# Shaping a minibinder for the sulfhydryl oxidase OPG072

The target is OPG072, a probable FAD-linked sulfhydryl oxidase.

Target sequence, possibly one domain of the protein: MNPKHWGRAVWTIIFIVLSQAGLDGNIEACKRKLYTIVSTLPCPACRRHATIAIEDNNVMSSDDLNYIYYFFIRLFNNLASDPKYAIDVTKVNPL

Starting minibinder, 86 residues: SILPRDELNFAKSYGKDDPKNRAKILKRIKGFKEVVKHAKSKEDKRRVRVLVKIFAEGSKKMIKNSNIPYKKEFLREYDKLLKMVN

A model of the two together, with the target as the first chain:
């Protein structure tokens, strides 16, 4: 499925899940939900890229919510095929 | 056109008593309905169902924990979206 149909919707889910973790402090549930999201993307190359990036950056072993948050912003910038949808991470405030 | 920063600001503003939040919430629900409509294969429909469940269940939790007006309408709309993918 072309990322242009689901990319913005996935941004919405990611930020809802991260915001929930900021409110309830449950970073472990957040990480599991985020992993489920990336392993469920309707794009095989996107799934493979995201799971490798998570492993290479030790995301599942991190307890730093802002590290995880900025990691996912960078990840979805890399998955975006159109640079006009990319977020400038230097202009994103922490959670 | 919605910028990714707008999605971050939207997620942080869940539960604010702001009349404009009704339109913003309904717009995101409509956006997920469009994602569902574009899933053609059985496998894409299965994957989109999982994503919609995370969206709708997460959003319902945030709405229930808030004093936002139109709460009952939003909970009903999330349930309609969940029915689309069951």
């Amino acid at each position: 499925m072309n990322p242009k149909h689901w990319g913005r919707a996935v941004w919405t889910i990611i930020f809802i899940v991260l915001s929930q973790a900021g409110l309830d402090g449950n970073i472990e549930a957040c990480k599991r939900k985020l992993y489920t999201i990336v392993s469920t993307l309707p794009c095989p190359a996107c799934r493979r890229h995201a799971t490798i990036a998570i492993e290479d950056n030790n995301v599942m072993s991190s307890d730093d919510l802002n590290y995880i948050y900025y990691f996912f912003i960078r990840l979805f910038n890399n998955l975006a095929s159109d640079p006009k949808y990319a977020i400038d991470v230097t202009k994103v405030n922490p959670l | 056109s919605i910028l990714p920063r707008d999605e971050l600001n939207f997620a942080k503003s869940y539960g604010k008593d702001d009349p404009k939040n009704r339109a913003k919430i309904l717009k995101r629900i409509k956006g997920f309905k469009e994602v569902v409509k574009h899933a053609k294969s059985k496998e894409d429909k299965r994957r989109v169902r999982v994503l919609v469940k995370i969206f709708a269940e997460g959003s319902k939790k945030m709405i229930k924990n808030s004093n936002i007006p139109y709460k009952k309408e939003f909970l009903r709309e999330y349930d309609k979206l969940l029915k689309m993918v069951n």

The site is mostly helical, with nonpolar target residues such as I13, F15, I16 and I37, and includes loop residues near the target's C-terminus. Every structure and outcome here reflects a computed picture of the interface, with nothing measured in a laboratory.

Each trial alters the template, the best design so far. Residues belong to the binder unless identified as the target's.

## Trial 1

Problem: What do D44E and M62G do together in helix 3?

Solution: Predicted affinity falls. D44 only grazes the target, whereas E44 lies against target M1 and hydrogen-bonds to its backbone. G62 gives up methionine's light contacts with target I16, S19, Q20 and L23. Glycine may also loosen the helix, though neither swap is tested alone.

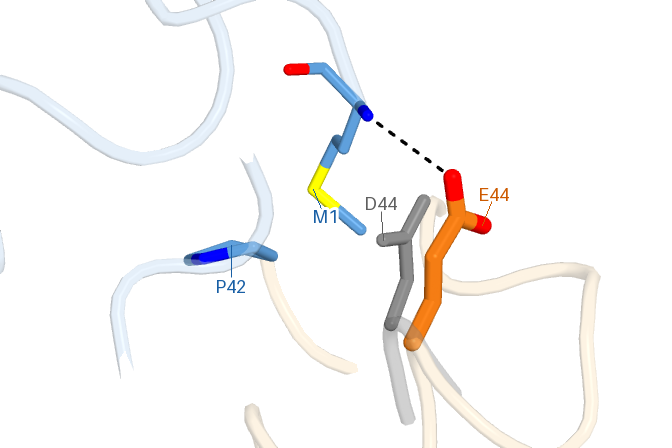
D44E near target M1 and P42, with the old side chain gray, the new one orange and target residues blue. In every panel, a dashed line is a polar contact in that particular model; the description keeps to bonds found in a majority of the models.

## Trial 2

Problem: How does H38L fare in helix 2?

Solution: The calculation disfavors it. Histidine and leucine both rest against target H5, so the contacts leave the preference for the polar ring unexplained.

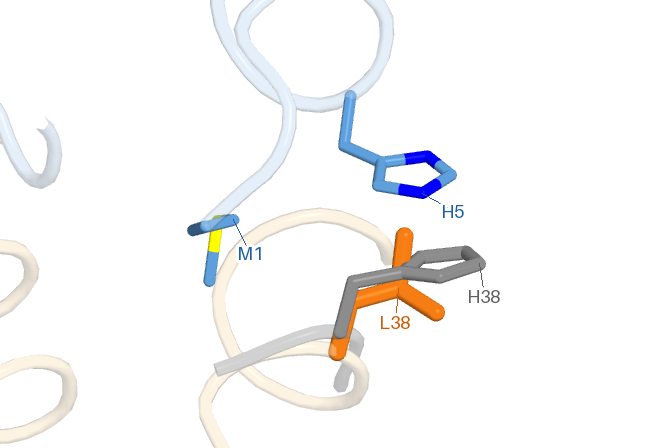
H38L beside target M1 and H5.

## Trial 3

Problem: What follows from R5K in helix 1 with G58S in helix 3?

Solution: Predicted affinity rises, and both swaps enter the template. R5 brushes target I87 and K91, while K5 brushes only the former. G58 skims target Q20, and serine adds light contact with target I16, V17 and K33. Serine may fill a little space or steady the helix, but either swap could be responsible.

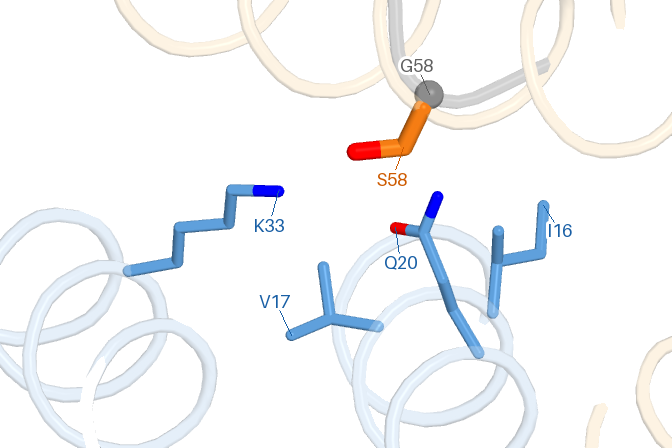
G58S among target I16, V17, Q20 and K33.

## Trial 4

Problem: What is the effect of F32M in helix 2?

Solution: Predicted affinity is essentially unchanged, and the template keeps F32. Methionine covers target A9 and I13 as the ring does, although L51 loses contact with target I13. A long, flexible nonpolar chain appears to be tolerated here.

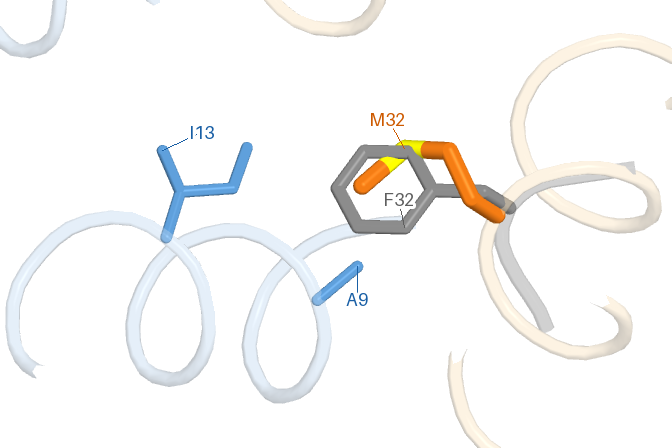
F32M against target A9 and I13.

## Trial 5

Problem: What happens when F10W in helix 1 accompanies F32L?

Solution: The pair is predicted to diminish binding. Position 10 shifts from target T12 to target I16. L32 keeps target A9, but both it and L51 lose target I13. Poorer coverage of that isoleucine may outweigh a new hydrogen bond from S58 to target Q20.

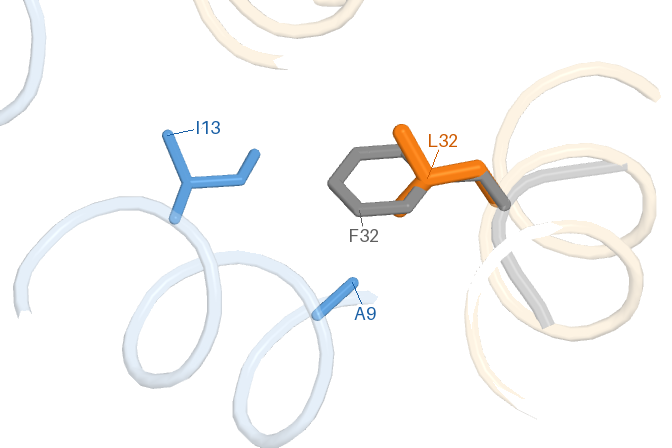
F32L with target A9 and I13.

## Trial 6

Problem: What does introducing a charge with L8E do in helix 1?

Solution: It is predicted to boost binding, and E8 joins the template. Glutamate retains leucine's contacts with target F15 and V92, gives up target Y69 and hydrogen-bonds to the backbone of target N93. K5 and K12 gain hydrogen bonds to the target backbone at K91 and P94, respectively, suggesting a polar network that secures the target's tail.

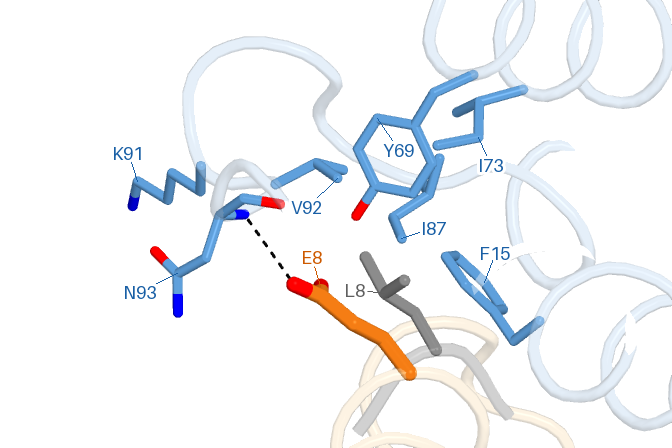
L8E amid target F15, Y69, V92 and N93.

## Trial 7

Problem: How do F10T and A11Y, neighbors in helix 1, affect the design?

Solution: Predicted affinity is lower. Threonine loses phenylalanine's hold on target T12, and Y11 keeps target F15 but loses alanine's contact with target I16. The hydrogen bonds from K5 and E8 to the target's tail also disappear. Redistributing bulk may unseat the helix.

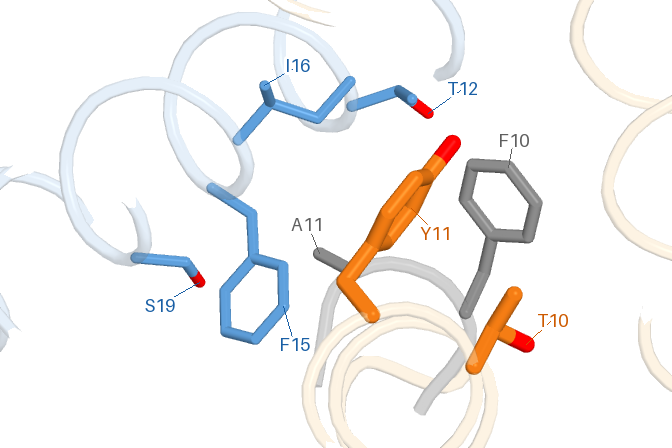
F10T and A11Y near target T12, F15, I16 and S19.

## Trial 8

Problem: What comes of pairing E8Y with A11I?

Solution: The combination is computed to be unfavorable. Y8 preserves the hydrogen bond to the backbone of target N93 and adds one to that of target P94. Like alanine, I11 meets target F15 and I16. However, P4 loses target Y85 and A86, and K5 releases target K91, so the larger side chains may displace the start of the helix.

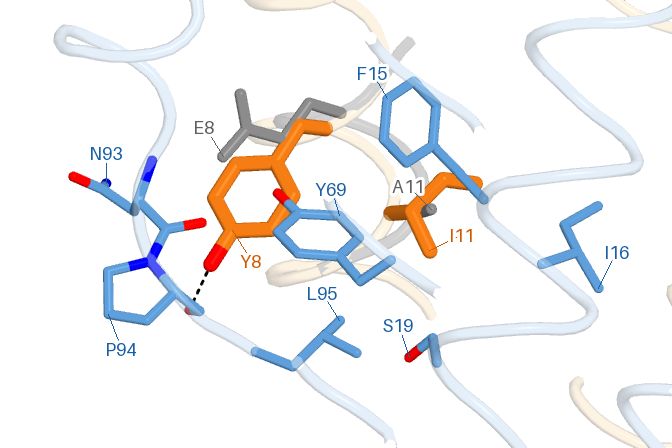
E8Y and A11I with target F15, I16, Y69, N93 and P94.

## Trial 9

Problem: How does the design respond to L51N in helix 3?

Solution: Predicted affinity falls sharply. Leucine sits against target I37, while asparagine meets target I13 instead, and the salt bridge between E7 and target R8 is lost. A polar amide among isoleucines probably sheds water without finding replacement hydrogen bonds.

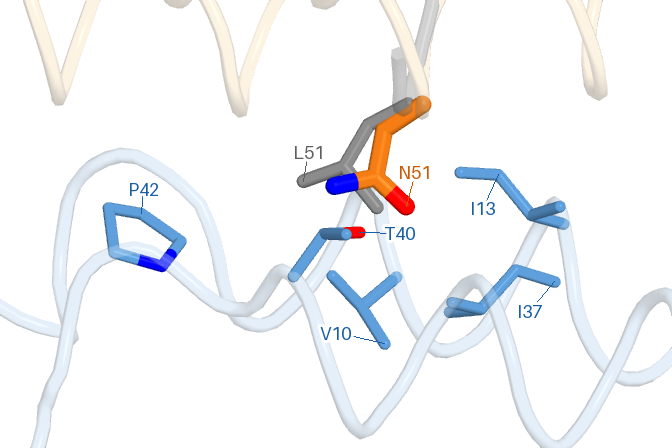
L51N near target I13, I37 and T40.

## Trial 10

Problem: What about E8P together with V35F in helix 2?

Solution: The pair is disfavored by the calculation. Valine contacts target W6, and phenylalanine adds target M1, A9 and P42. P8 makes nonpolar contacts but lacks glutamate's bond to target N93, while P4 loses target A86 and I87. Proline may disturb helix 1, obscuring the effect of F35.

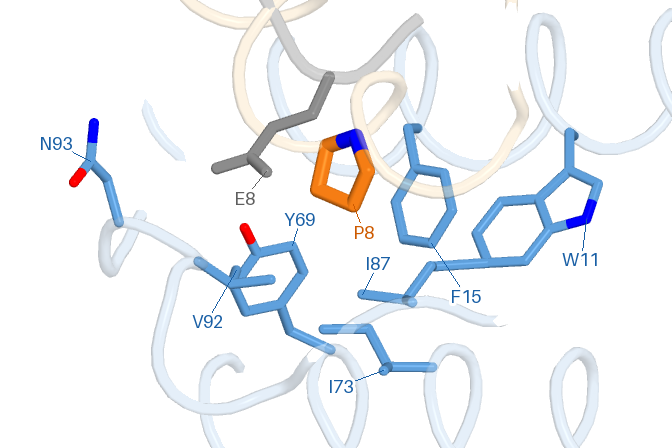
E8P among target F15, Y69, I87, V92 and N93.

## Trial 11

Problem: What does V48Y do in helix 3?

Solution: It is predicted to diminish binding greatly. Valine touches target M1, and tyrosine also reaches target W6 and P42. Meanwhile P4, K5 and E8 lose contacts with target A86, K91 and V92, respectively. Accommodating the ring may shift the binder at the expense of helix 1.

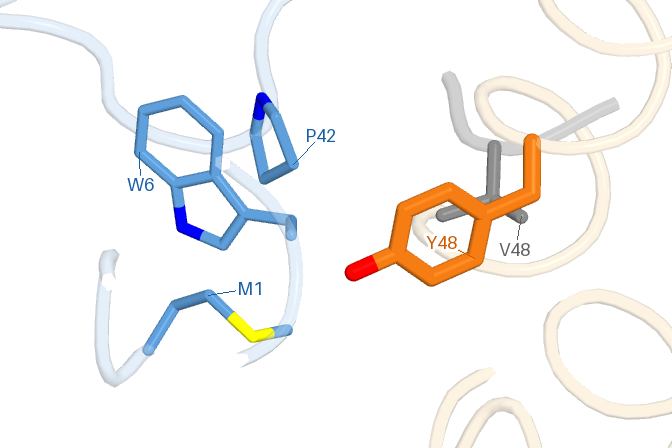
V48Y beside target M1, W6 and P42.

## Trial 12

Problem: How does the reversion E8L fare alongside R47K in helix 3?

Solution: Predicted affinity falls. Like arginine, K47 lies against target T40, P42 and R47, so positive charges remain close together. L8 regains target Y69 but cannot hydrogen-bond through its side chain, and K5 and K12 lose their bonds to the target's tail. This reverses gains from trial 6, making E8L the likelier cause.

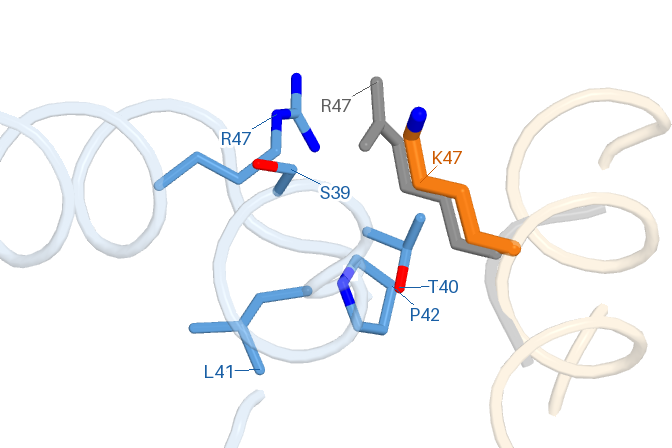
Binder R47K facing target T40, P42 and R47.

## Trial 13

Problem: What happens with V35Y alone?

Solution: The swap is computed to be unfavorable. Tyrosine trades valine's contact with target W6 for target M1, H5 and A9, hydrogen-bonding to the histidine's backbone. H38 loses target H5, and F10 loses target T12. The new contacts apparently fail to repay those surrendered.

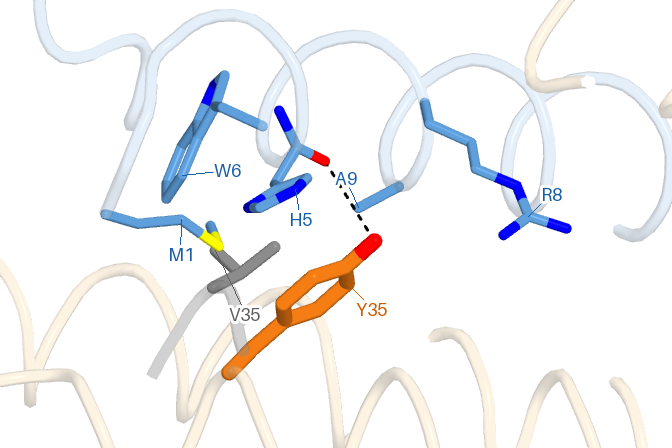
V35Y near target M1, H5, W6 and A9.

## Trial 14

Problem: What results from V35F with Y14L, in the loop after helix 1?

Solution: Predicted affinity is higher, and the template takes both swaps. Y14 has no stable partner on the target, whereas leucine settles against target I16. F35 keeps valine's contact with target W6, unlike Y35, and adds target H5 and A9. Both plausibly bury more nonpolar surface, but their contributions are not separated.

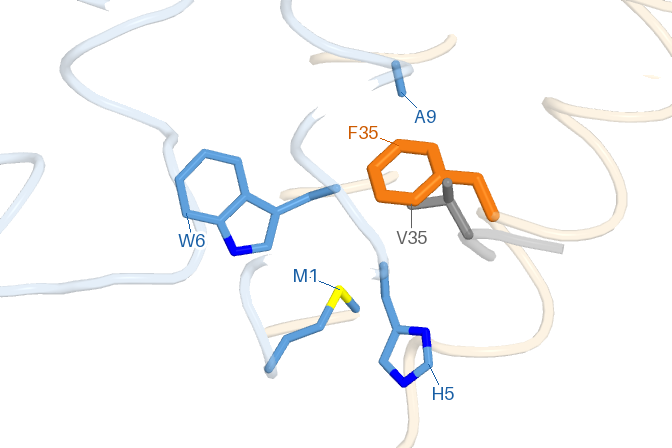
V35F with target M1, H5, W6 and A9.

## Trial 15

Problem: What is the effect of combining E8L with S58E?

Solution: The calculation disfavors the pair. Serine's light contacts give way to a salt bridge between E58 and target K33. L8 loses target V92 and the bond to target N93, and K5 again releases target K91. Losses at the tail may mask any benefit from the salt bridge.

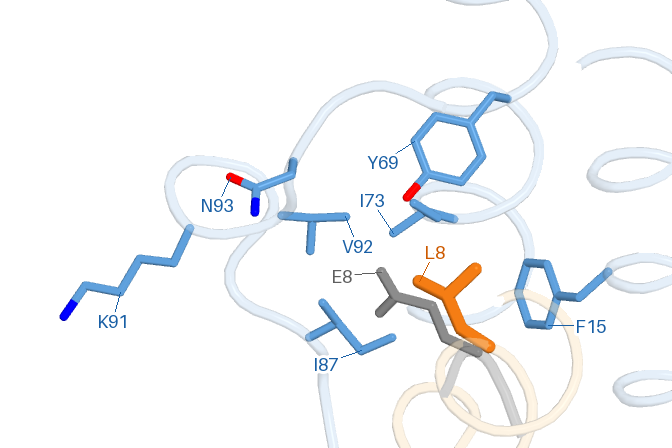
E8L near target F15, Y69, K91, V92 and N93.

## Trial 16

Problem: What does reversing the charge with E8K do?

Solution: Predicted affinity is far lower. Lysine retains target F15 but loses glutamate's contacts with target V92 and N93. Hydrogen bonds from K5 to target K91 and from K12 to target Y69 also vanish. Lysine's charged tip cannot accept a hydrogen bond and may repel these neighboring binder lysines.

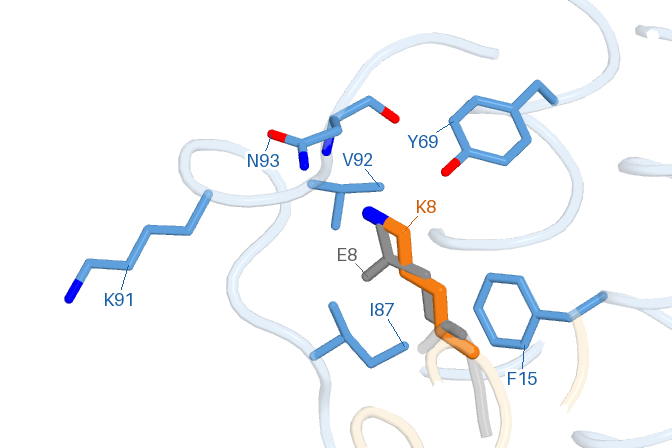
E8K amid target F15, Y69, K91, V92 and N93.

## The final design and what the target wants

The best design comes from trial 14 and carries R5K, L8E, Y14L, V35F and G58S. Its predicted affinity is far higher than the starting design's, and its interface is modelled with confidence.

Final sequence: SILPKDEENFAKSLGKDDPKNRAKILKRIKGFKEFVKHAKSKEDKRRVRVLVKIFAESSKKMIKNSNIPYKKEFLREYDKLLKMVN

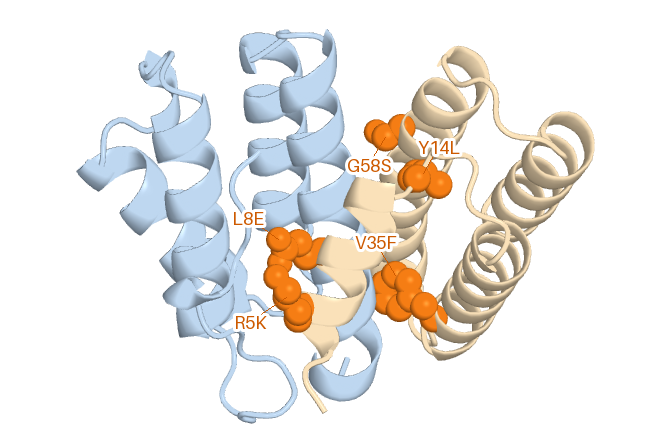
The final complex, with the target pale blue, the binder pale orange and side chains that differ from the start as orange spheres.

The predictions favor a nonpolar center, with F32, L51, I54 and F55 covering the surface around target I13, I16 and I37. Position 51 prefers leucine to a polar amide, while position 32 tolerates methionine. A11 and L14 extend this patch around target F15 and I16, and F35 meets target W6, although these three choices, like K5 and S58, are tested only in paired swaps.

Along helix 1, they favor polar anchors. E7 pairs with target R8, and K5, E8 and K12 hydrogen-bond to the backbone of the target's tail, with glutamate at position 8 the best-supported choice.

They argue most strongly against lysine at 8, tyrosine at 48 and asparagine at 51, and also against tyrosine at 35 and leucine at 38. Extra local contacts tend not to raise predicted affinity when helix 1 loses part of its hold on the target.